The target is the outer membrane lipoprotein carrier protein LolA from Aureispira.

Target sequence: MKWIKNVLSISFLFLMVVTVNAQTKQAFKEKSDPEATKILKNLKKIYGKYEGIEIEYNLELEYGDDKEVQSGKILQAGDKYRINNNGNIIINDGETVWMYIKKQNEVQINDYIADEGTPFTPAKIFNIDENDEEFVYVITGEDNKGYKIEFKPRDRDSEIMKIRIRVDKAQSKINSVKVFSDDGSRMTFLVKSIKNTKPVSKTFQFNKDKHPGVKVIDLRD

Starting minibinder: MFFFLLFLILFRVRFRFKRILRLAKEKGLSKEEIKELKEEYRKSILANLGAFFSKKGKKKKKHKKKDDDDFDDISDAFDEVVDELEKRVKKKKD

This is the structural model for those sequences.
């Protein structure tokens, strides 16, 4: 009887391995919705025409019963940017980074070394290529406010469970981005406005006069 | 999606630190000890954020690398910060 039990166990295990492989191959071959791709490419086209982009937002953070709301503003033109989040400010002018810490009334100054590939820019959250190898994206809903598009990571070990974007139908505009983390935390980026702007060079400079008594920590070489 | 990755990492680390503070209160750490934990956490997070945005100290890694490597590095640095603080709290007597 032991050899029969072992043969049945091996056969059952083989069937389960084949089933799991088929599901895994289907998941890796899963294609993004062409209509979602069309919507996202249109958003990229609209925002790509902006000389500078200004984004005002609320950020909602959730973990269990803990909730927090922050607010901020992003200004970006090319590789230059300014982020103000709850009064903390990060400025990159392409050569220098200023990081202002409101609570300390302190600014740290560093060199920016852009030596590789695509630099980090805050507005990249609105640039989604159809050939994204990291995510599968599908339309999961539509209502009178617009489309719900969900991004599922292809990497099953990702800390991100999914990303949900809500896109306004009438204005062709991103209304929100929600990140669902595998530890149960949730982050919702609520867009208040997205504007085409013409920033001047001082937009990407730290203005010491706006911060009387600021402590300067210059870490540049 | 780099902007979201940084917020996700910061968010995860912040929630880990909130749990460490709850453990510290359960172990009876004084208000002054808890204040010191908060100050050390803030300083360490800000130092690593400064390095991340400046890319300072990445000379040895100037060869071709993906943007994901940068986020892995800062995620590891943040995890090290909260790991050290957690160890200190766990060493305290109940």
């Amino acid at each position: 009887m032991k050899w029969i039990k072992n043969v049945l166990s091996i056969s059952f295990l083989f069937l389960m391995v084949v089933t799991v492989n088929a599901q895994t191959k289907q998941a890796f071959k899963e294609k993004s919705d062409p209509e979602a791709t069309k919507i996202l490419k249109n958003l990229k086209k609209i925002y790509g025409k902006y000389e500078g982009i200004e984004i005002e937002y609320n950020l909602e953070l959730e973990y269990g019963d803990d909730k927090e709301v922050q607010s901020g503003k992003i200004l970006q033109a090319g590789d230059k940017y300014r982020i103000n989040n709850n009064g903390n400010i990060i400025i990159n002018d392409g050569e220098t980074v200023w990081m202002y810490i409101k609570k300390q009334n302190e600014v740290q100054i560093n060199d920016y070394i852009a030596d590789e590939g695509t630099p980090f820019t805050p507005a990249k959250i609105f640039n989604i290529d159809e050939n994204d190898e990291e995510f599968v994206y599908v339309i999961t809903g539509e209502d009178n406010k617009g489309y719900k598009i969900e991004f599922k990571p292809r990497d099953r070990d990702s800390e991100i469970m999914k990303i949900r974007i809500r896109v306004d139908k009438a204005q062709s505009k991103i209304n929100s981005v929600k990140v669902f983390s595998d530890d149960g935390s949730r982050m919702t980026f609520l867009v208040k406005s997205i504007k085409n702007t013409k920033p001047v060079s001082k937009t990407f400079q730290f203005n010491k006069d706006k911060h009387p008594g600021v402590k300067v920590i210059d870490l540049r070489d | 999606m780099f902007f979201f990755l940084l917020f996700l990492i910061l968010f995860r680390v912040r929630f880990r630190f909130k749990r460490i503070l709850r453990l510290a209160k359960e172990k009876g750490l004084s208000k002054e000890e808890i204040k010191e934990l908060k100050e050390e956490y803030r300083k360490s997070i800000l130092a690593n954020l400064g390095a991340f945005f400046s890319k300072k100290g990445k000379k040895k890694k100037k060869h071709k690398k993906k943007d994901d490597d940068d986020f892995d590095d800062i995620s590891d640095a943040f995890d090290e910060v909260v790991d050290e603080l957690e160890k200190r709290v766990k060493k305290k007597k109940d």

All structures and binding effects described here are computed, and none has been measured.

The first mutant changes F to G at position 11 and F to Y at position 15, both in the binder's first helix, and F to Y at position 53 in its second. The starting design has no reliable placement on the target, so the old residues have no known partners. Relative to that design, the mutant is predicted to bind worse. It too lacks a dependable pose, and the three effects cannot be separated.

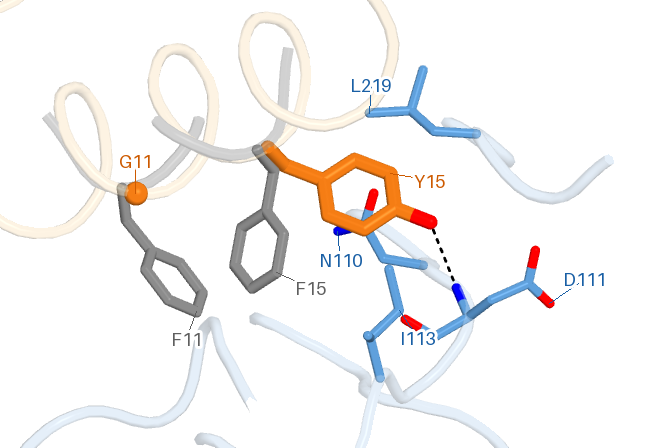
F to Y at position 15 and F to G at position 11, the old binder overlaid on the new pose, with old side chains gray, new ones orange, and target N110, D111, I113 and L219 blue. Only one of the repeated predictions is pictured each time, with dashes for its possible hydrogen bonds; the description keeps to bonds found in a majority of the models.

The next mutant changes F to L at position 3, R to N at position 14 and F to Y at position 15, all first-helix sites without established contacts. In a word, the prediction is worse. The placement stays uncertain and offers no explanation.

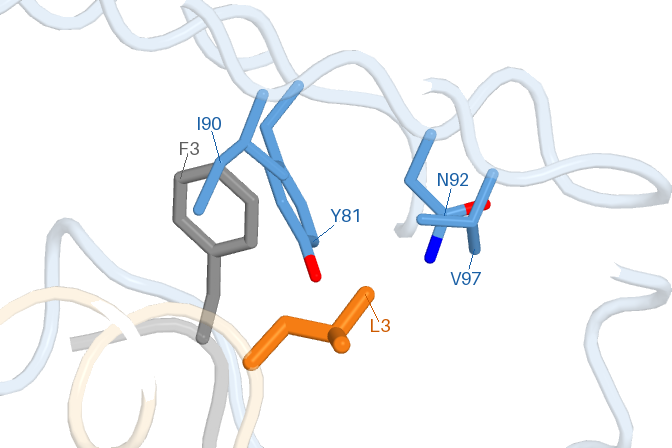
F to L at position 3, overlaid near target Y81, I90, N92 and V97.

A single change in the same helix, F to L at position 7, replaces another ring with no known partner. The predicted grip is about as tight as before. Leucine preserves the hydrophobic character, but without a settled pose this says little about the site.

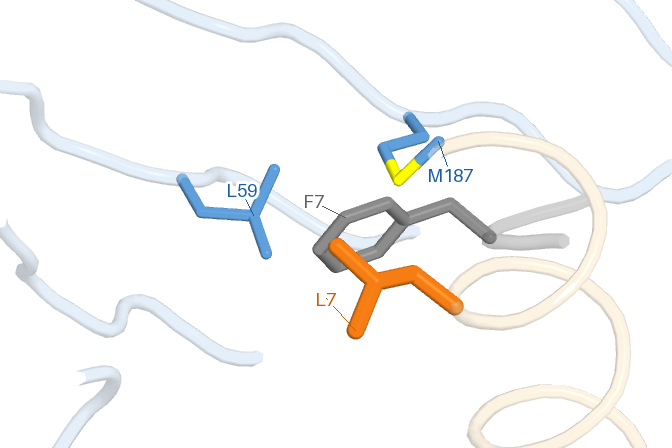
F to L at position 7, with target L59 and M187.

F to K at position 3 puts a positive charge in the binder's hydrophobic N-terminal stretch, where contacts are still undefined. The change is expected to lower affinity. No credible pose emerges to show why, and the starting sequence remains the working design.

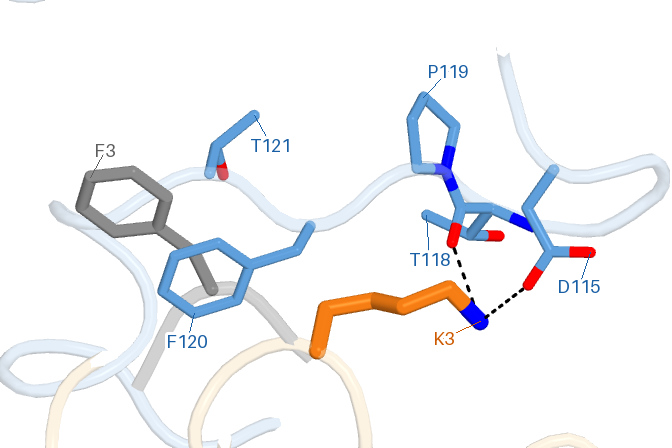
F to K at position 3, overlaid near target D115 and T118 to T121.

L to F at position 8 enlarges a first-helix side chain that has no assigned contacts. Relative to the working design, the mutant is predicted to bind far better. A defined pose appears, with F8 against target I160, V179, S181 and M187. The ring plausibly fills this largely nonpolar patch more fully than leucine, anchoring the helix. This mutant becomes the working design.

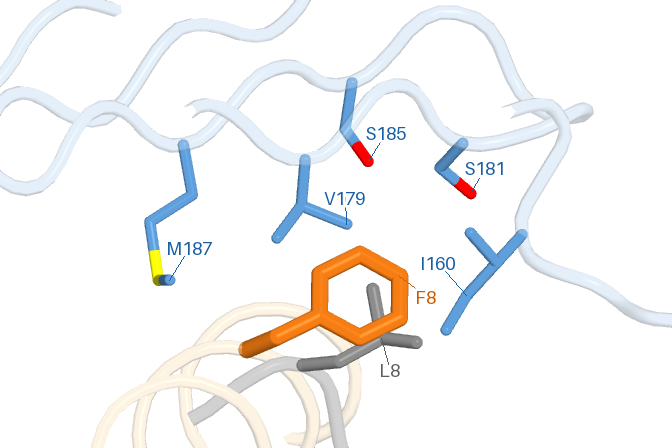
L to F at position 8, with target I160, V179, S181, S185 and M187.

One turn along the helix, R to Y at position 12 replaces an arginine that forms a salt bridge with target E159. The prediction can be summed up as far worse. The binder no longer settles into a trustworthy pose, which suggests that the charge pair helps hold it in place.

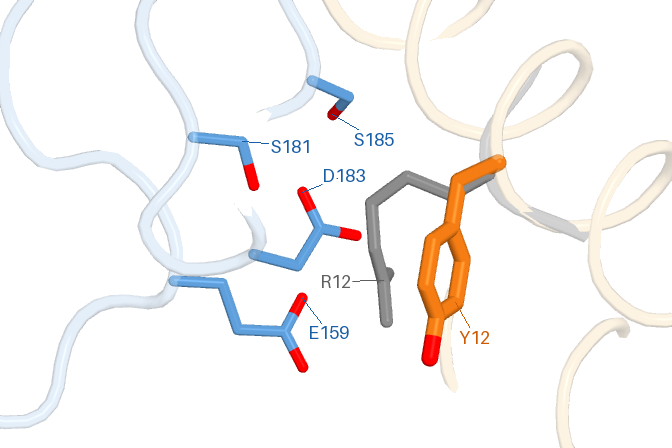
R to Y at position 12, overlaid on the earlier pose near target E159, S181, D183 and S185.

F to H at position 4 alters a first-helix residue nestled among target I125, F126, I163, V177, V179 and M187. The modelled grip is far looser than before, and the placement becomes uncertain. Histidine retains a ring, but its polar nitrogens would probably find few partners among these hydrophobic side chains.

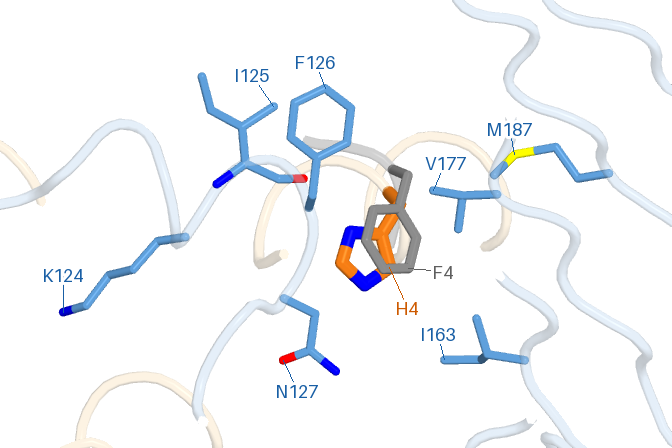
F to H at position 4, overlaid on the earlier pose near target I125, F126, I163, V177 and M187.

R to F at position 12 again replaces the partner of target E159, this time with a wholly nonpolar ring. The change is predicted to lower affinity greatly, and no reliable pose remains. Tyrosine and phenylalanine fare alike, pointing to the missing charge or an ill-fitting ring as the cause.

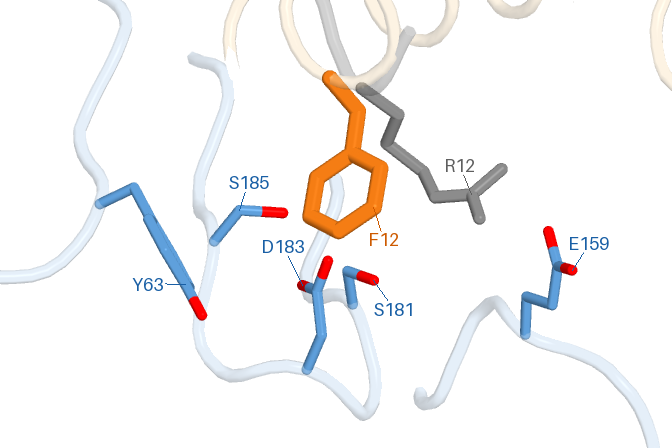
R to F at position 12, overlaid on the earlier pose near target Y63, E159 and D183.

F to L at position 11 shrinks a first-helix side chain that rests on target L61, E62 and S185. Compared with the working design, the mutant is expected to bind worse. The binder adopts a different pose, with L11 against target N85 and N88. Leucine may be poorly shaped to maintain the original seating.

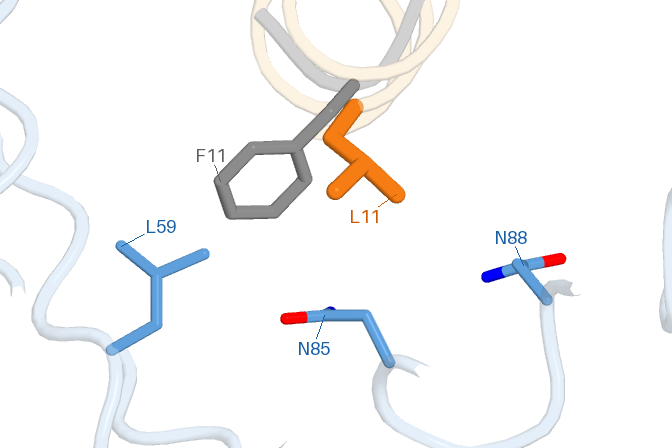
F to L at position 11, overlaid near target L59, N85 and N88.

Farther along that helix, F to M at position 15 replaces a ring lying against target Y63 and D66. The one-word prediction is better. M15 keeps both partners while the pose shifts. Binder F3 trades target I83 for Y57 and F189, and binder F7 trades M187 for I83. Flexible methionine may let the helix settle more comfortably, and it joins F8 in the working design.

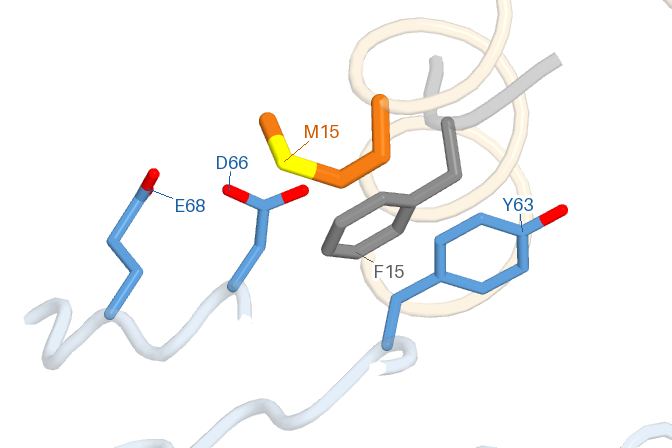
F to M at position 15, with target Y63, D66 and E68.

K to G at position 56 removes a side chain from the loop after the binder's second helix, where K56 hydrogen-bonds to the backbone of target L219. The computed grip is essentially unchanged. G56 only grazes target Y112 and T118 to F120, and binder K55 loses contact with Y112. These loop interactions seem to contribute little, and the change is not kept.

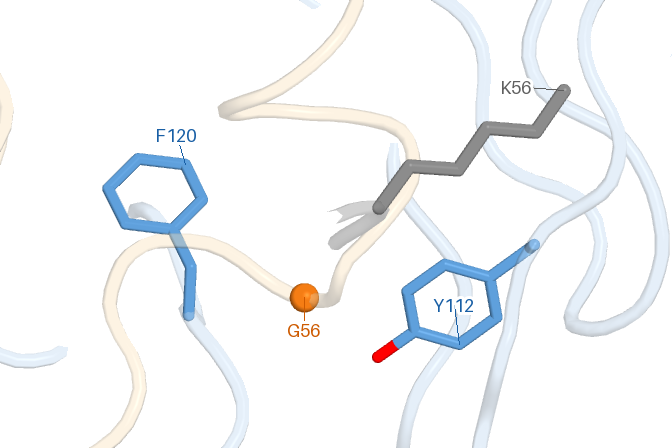
K to G at position 56, overlaid near target Y112 and F120.

In the second helix, F to V at position 53 shortens a residue touching target I90 and F120. The change is predicted to leave affinity about the same. V53 meets target V97 instead, while binder F3 loses target Y57. A smaller hydrophobic group apparently suffices here, but brings no gain, so F53 stays.

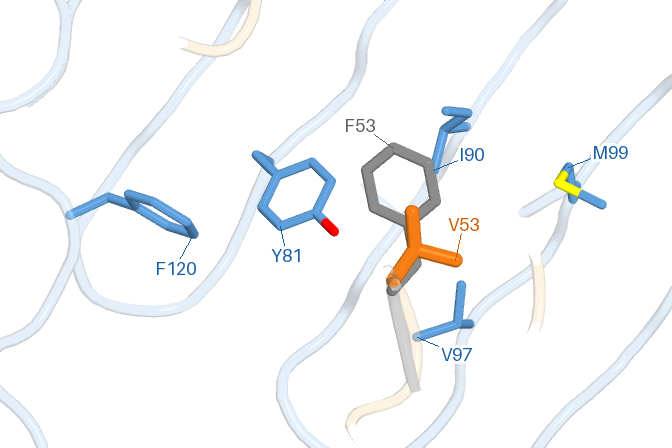
F to V at position 53, with target Y81, I90, V97, M99 and F120.

The next mutant combines F to L at position 11, R to K at position 19 and K to E at position 56. Binder F11 contacts target L61, E62, Y63 and E68. R19, in the same helix, leans on Y63 and pairs with D66, while K56 bonds to the L219 backbone. Relative to the working design, predicted binding is far worse, and the pose becomes indeterminate. Leucine at 11 was unfavorable alone and may contribute, but the other changes could also matter.

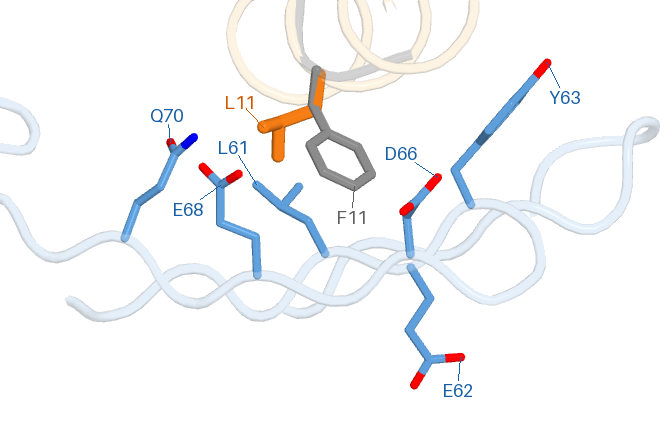
F to L at position 11, overlaid on the earlier pose near target L61, E62, Y63 and E68.

R to H at position 14 replaces a first-helix arginine that forms a salt bridge with target E68. Put in a word, the expected result is worse. H14 makes no lasting target contact, probably because it is shorter and mostly uncharged. The pose also shifts: binder F3 leaves target Y57, P122 and F189 for Y81, while binder F8 gains I160 and F11 gains S185.

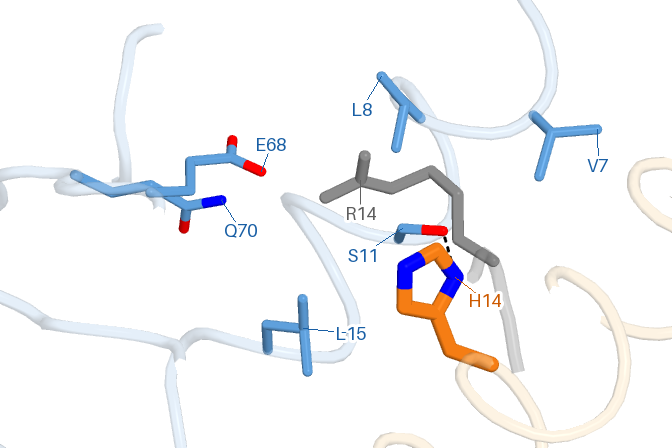
R to H at position 14, with target residues including E68 and Q70.

R to Y at position 12 is now tried with M15 present. In this background, R12 lies against target Y63 and S185 and forms salt bridges with both E159 and D183. The predicted grip is much looser than before, with no dependable pose. The repeated result supports the inference that this acidic site favors a long, positively charged side chain.

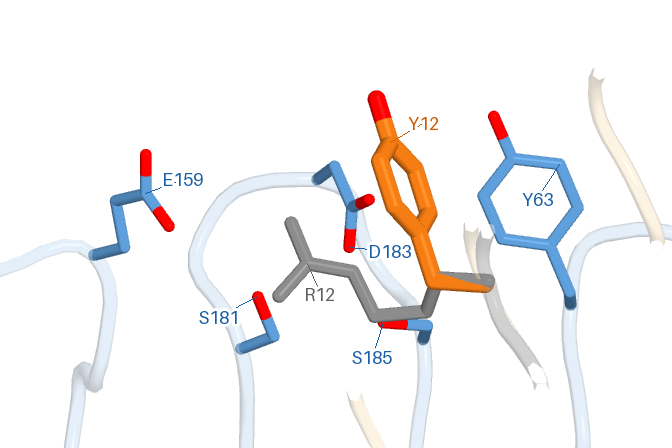
R to Y at position 12, overlaid on the earlier pose near target Y63, E159, D183 and S185.

S to H at position 54 enlarges a second-helix residue that touches target N110 and shares a backbone hydrogen bond with I113. Modelled affinity is essentially unaltered. H54 contacts target D111 and I113 and bonds to the D111 backbone. As the pose shifts, binder M1, F2 and F3 gain target F120, F135 and Y81, respectively, while F3 loses Y57, I74 and F189. Gains and losses may cancel, and S54 is retained.

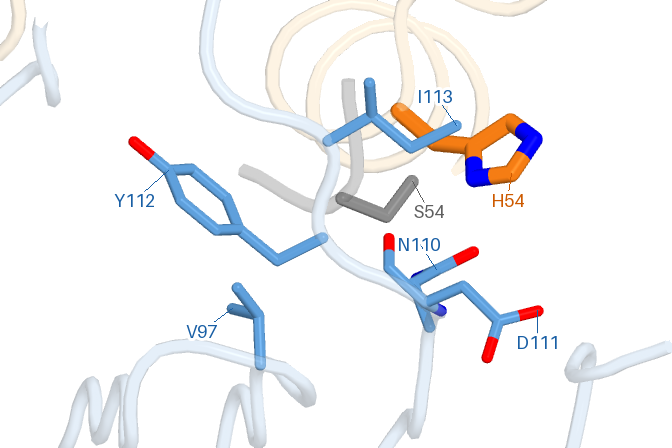
S to H at position 54, with target V97 and N110 to I113.

D to Y at position 67 changes a binder loop residue that only brushes target E134. Relative to the working design, the mutant is predicted to bind about the same. Y67 finds no stable partner, and binder K55 loses target Y112. The position seems too peripheral to matter, and the change is dropped.

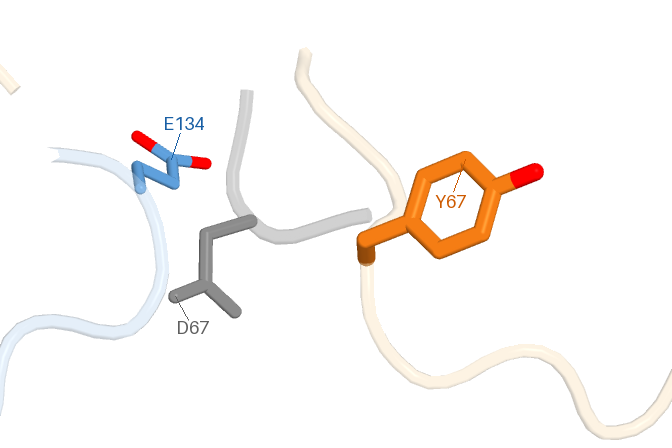
D to Y at position 67, with target E134.

Another mutant changes three first-helix residues: F to L at position 4, F to M at position 7 and F to N at position 11. F4 contacts target I125, V177, V179, M187 and F189; F7 contacts L59, I83 and N85; and F11 contacts L61, E62, Y63 and E68. The prediction, in a word, is better.

L4 retains target V177, M187 and F189, while M7 keeps L59 and reaches Y57, M187 and F189. N11 stays against L61 and hydrogen-bonds to Q70. In the shifted pose, binder F2 meets target N127, and binder F3 gives up Y57, P122 and F189 for I83 and a backbone hydrogen bond with K124. Slimmer hydrophobic side chains may ease crowding, and asparagine offers a hydrogen bond that leucine at 11 could not. No change can be credited alone, and all three are kept.

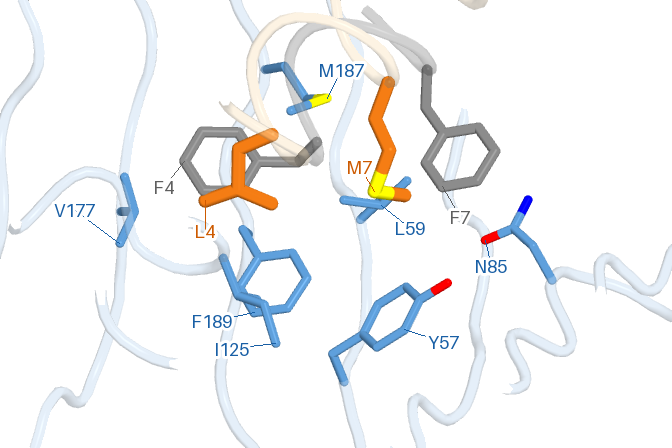
F to L at position 4 and F to M at position 7, with target Y57, L59, V177, M187 and F189.

This mutant is the best design overall. It carries L4, M7, F8, N11 and M15, has a confidently modelled interface, and is predicted to bind far better than the start.

Final sequence: MFFLLLMFILNRVRMRFKRILRLAKEKGLSKEEIKELKEEYRKSILANLGAFFSKKGKKKKKHKKKDDDDFDDISDAFDEVVDELEKRVKKKKD

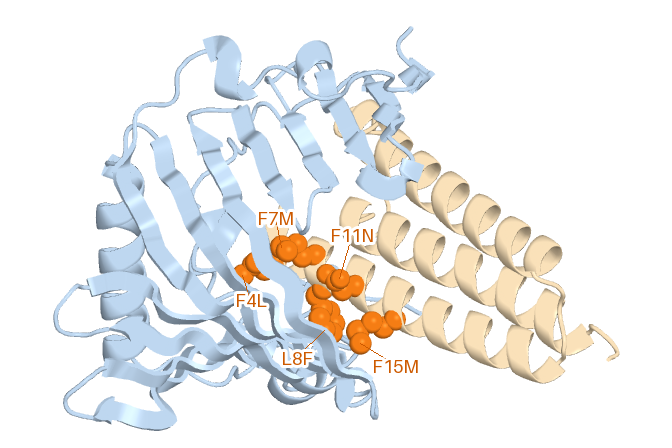
The final complex, with the target pale blue, the binder pale orange, and side chains that differ from the start as orange spheres.

The predictions favor a binder whose first helix lays hydrophobic side chains at positions 3, 4, 5, 7 and 8 against the target's nonpolar strand residues. The clearest gain comes from phenylalanine at 8, beside target I160, V179 and M187. More bulk is not always preferred: methionine improves on phenylalanine at 15, and L4 and M7 are favored in combination with N11, which bonds to target Q70.

Positive charges suit the acidic residues alongside this surface. Binder R12 pairs with target E159 and D183, R14 with E68, and R19 with D66, although R19 was never varied alone. The second helix adds hydrophobic contacts around target M99 through L46, L49 and F53, while the single changes tried at 53, 54, 56 and 67 make little difference. The predictions argue against aromatic replacements for R12, histidine at 4 or 14, and leucine at 11.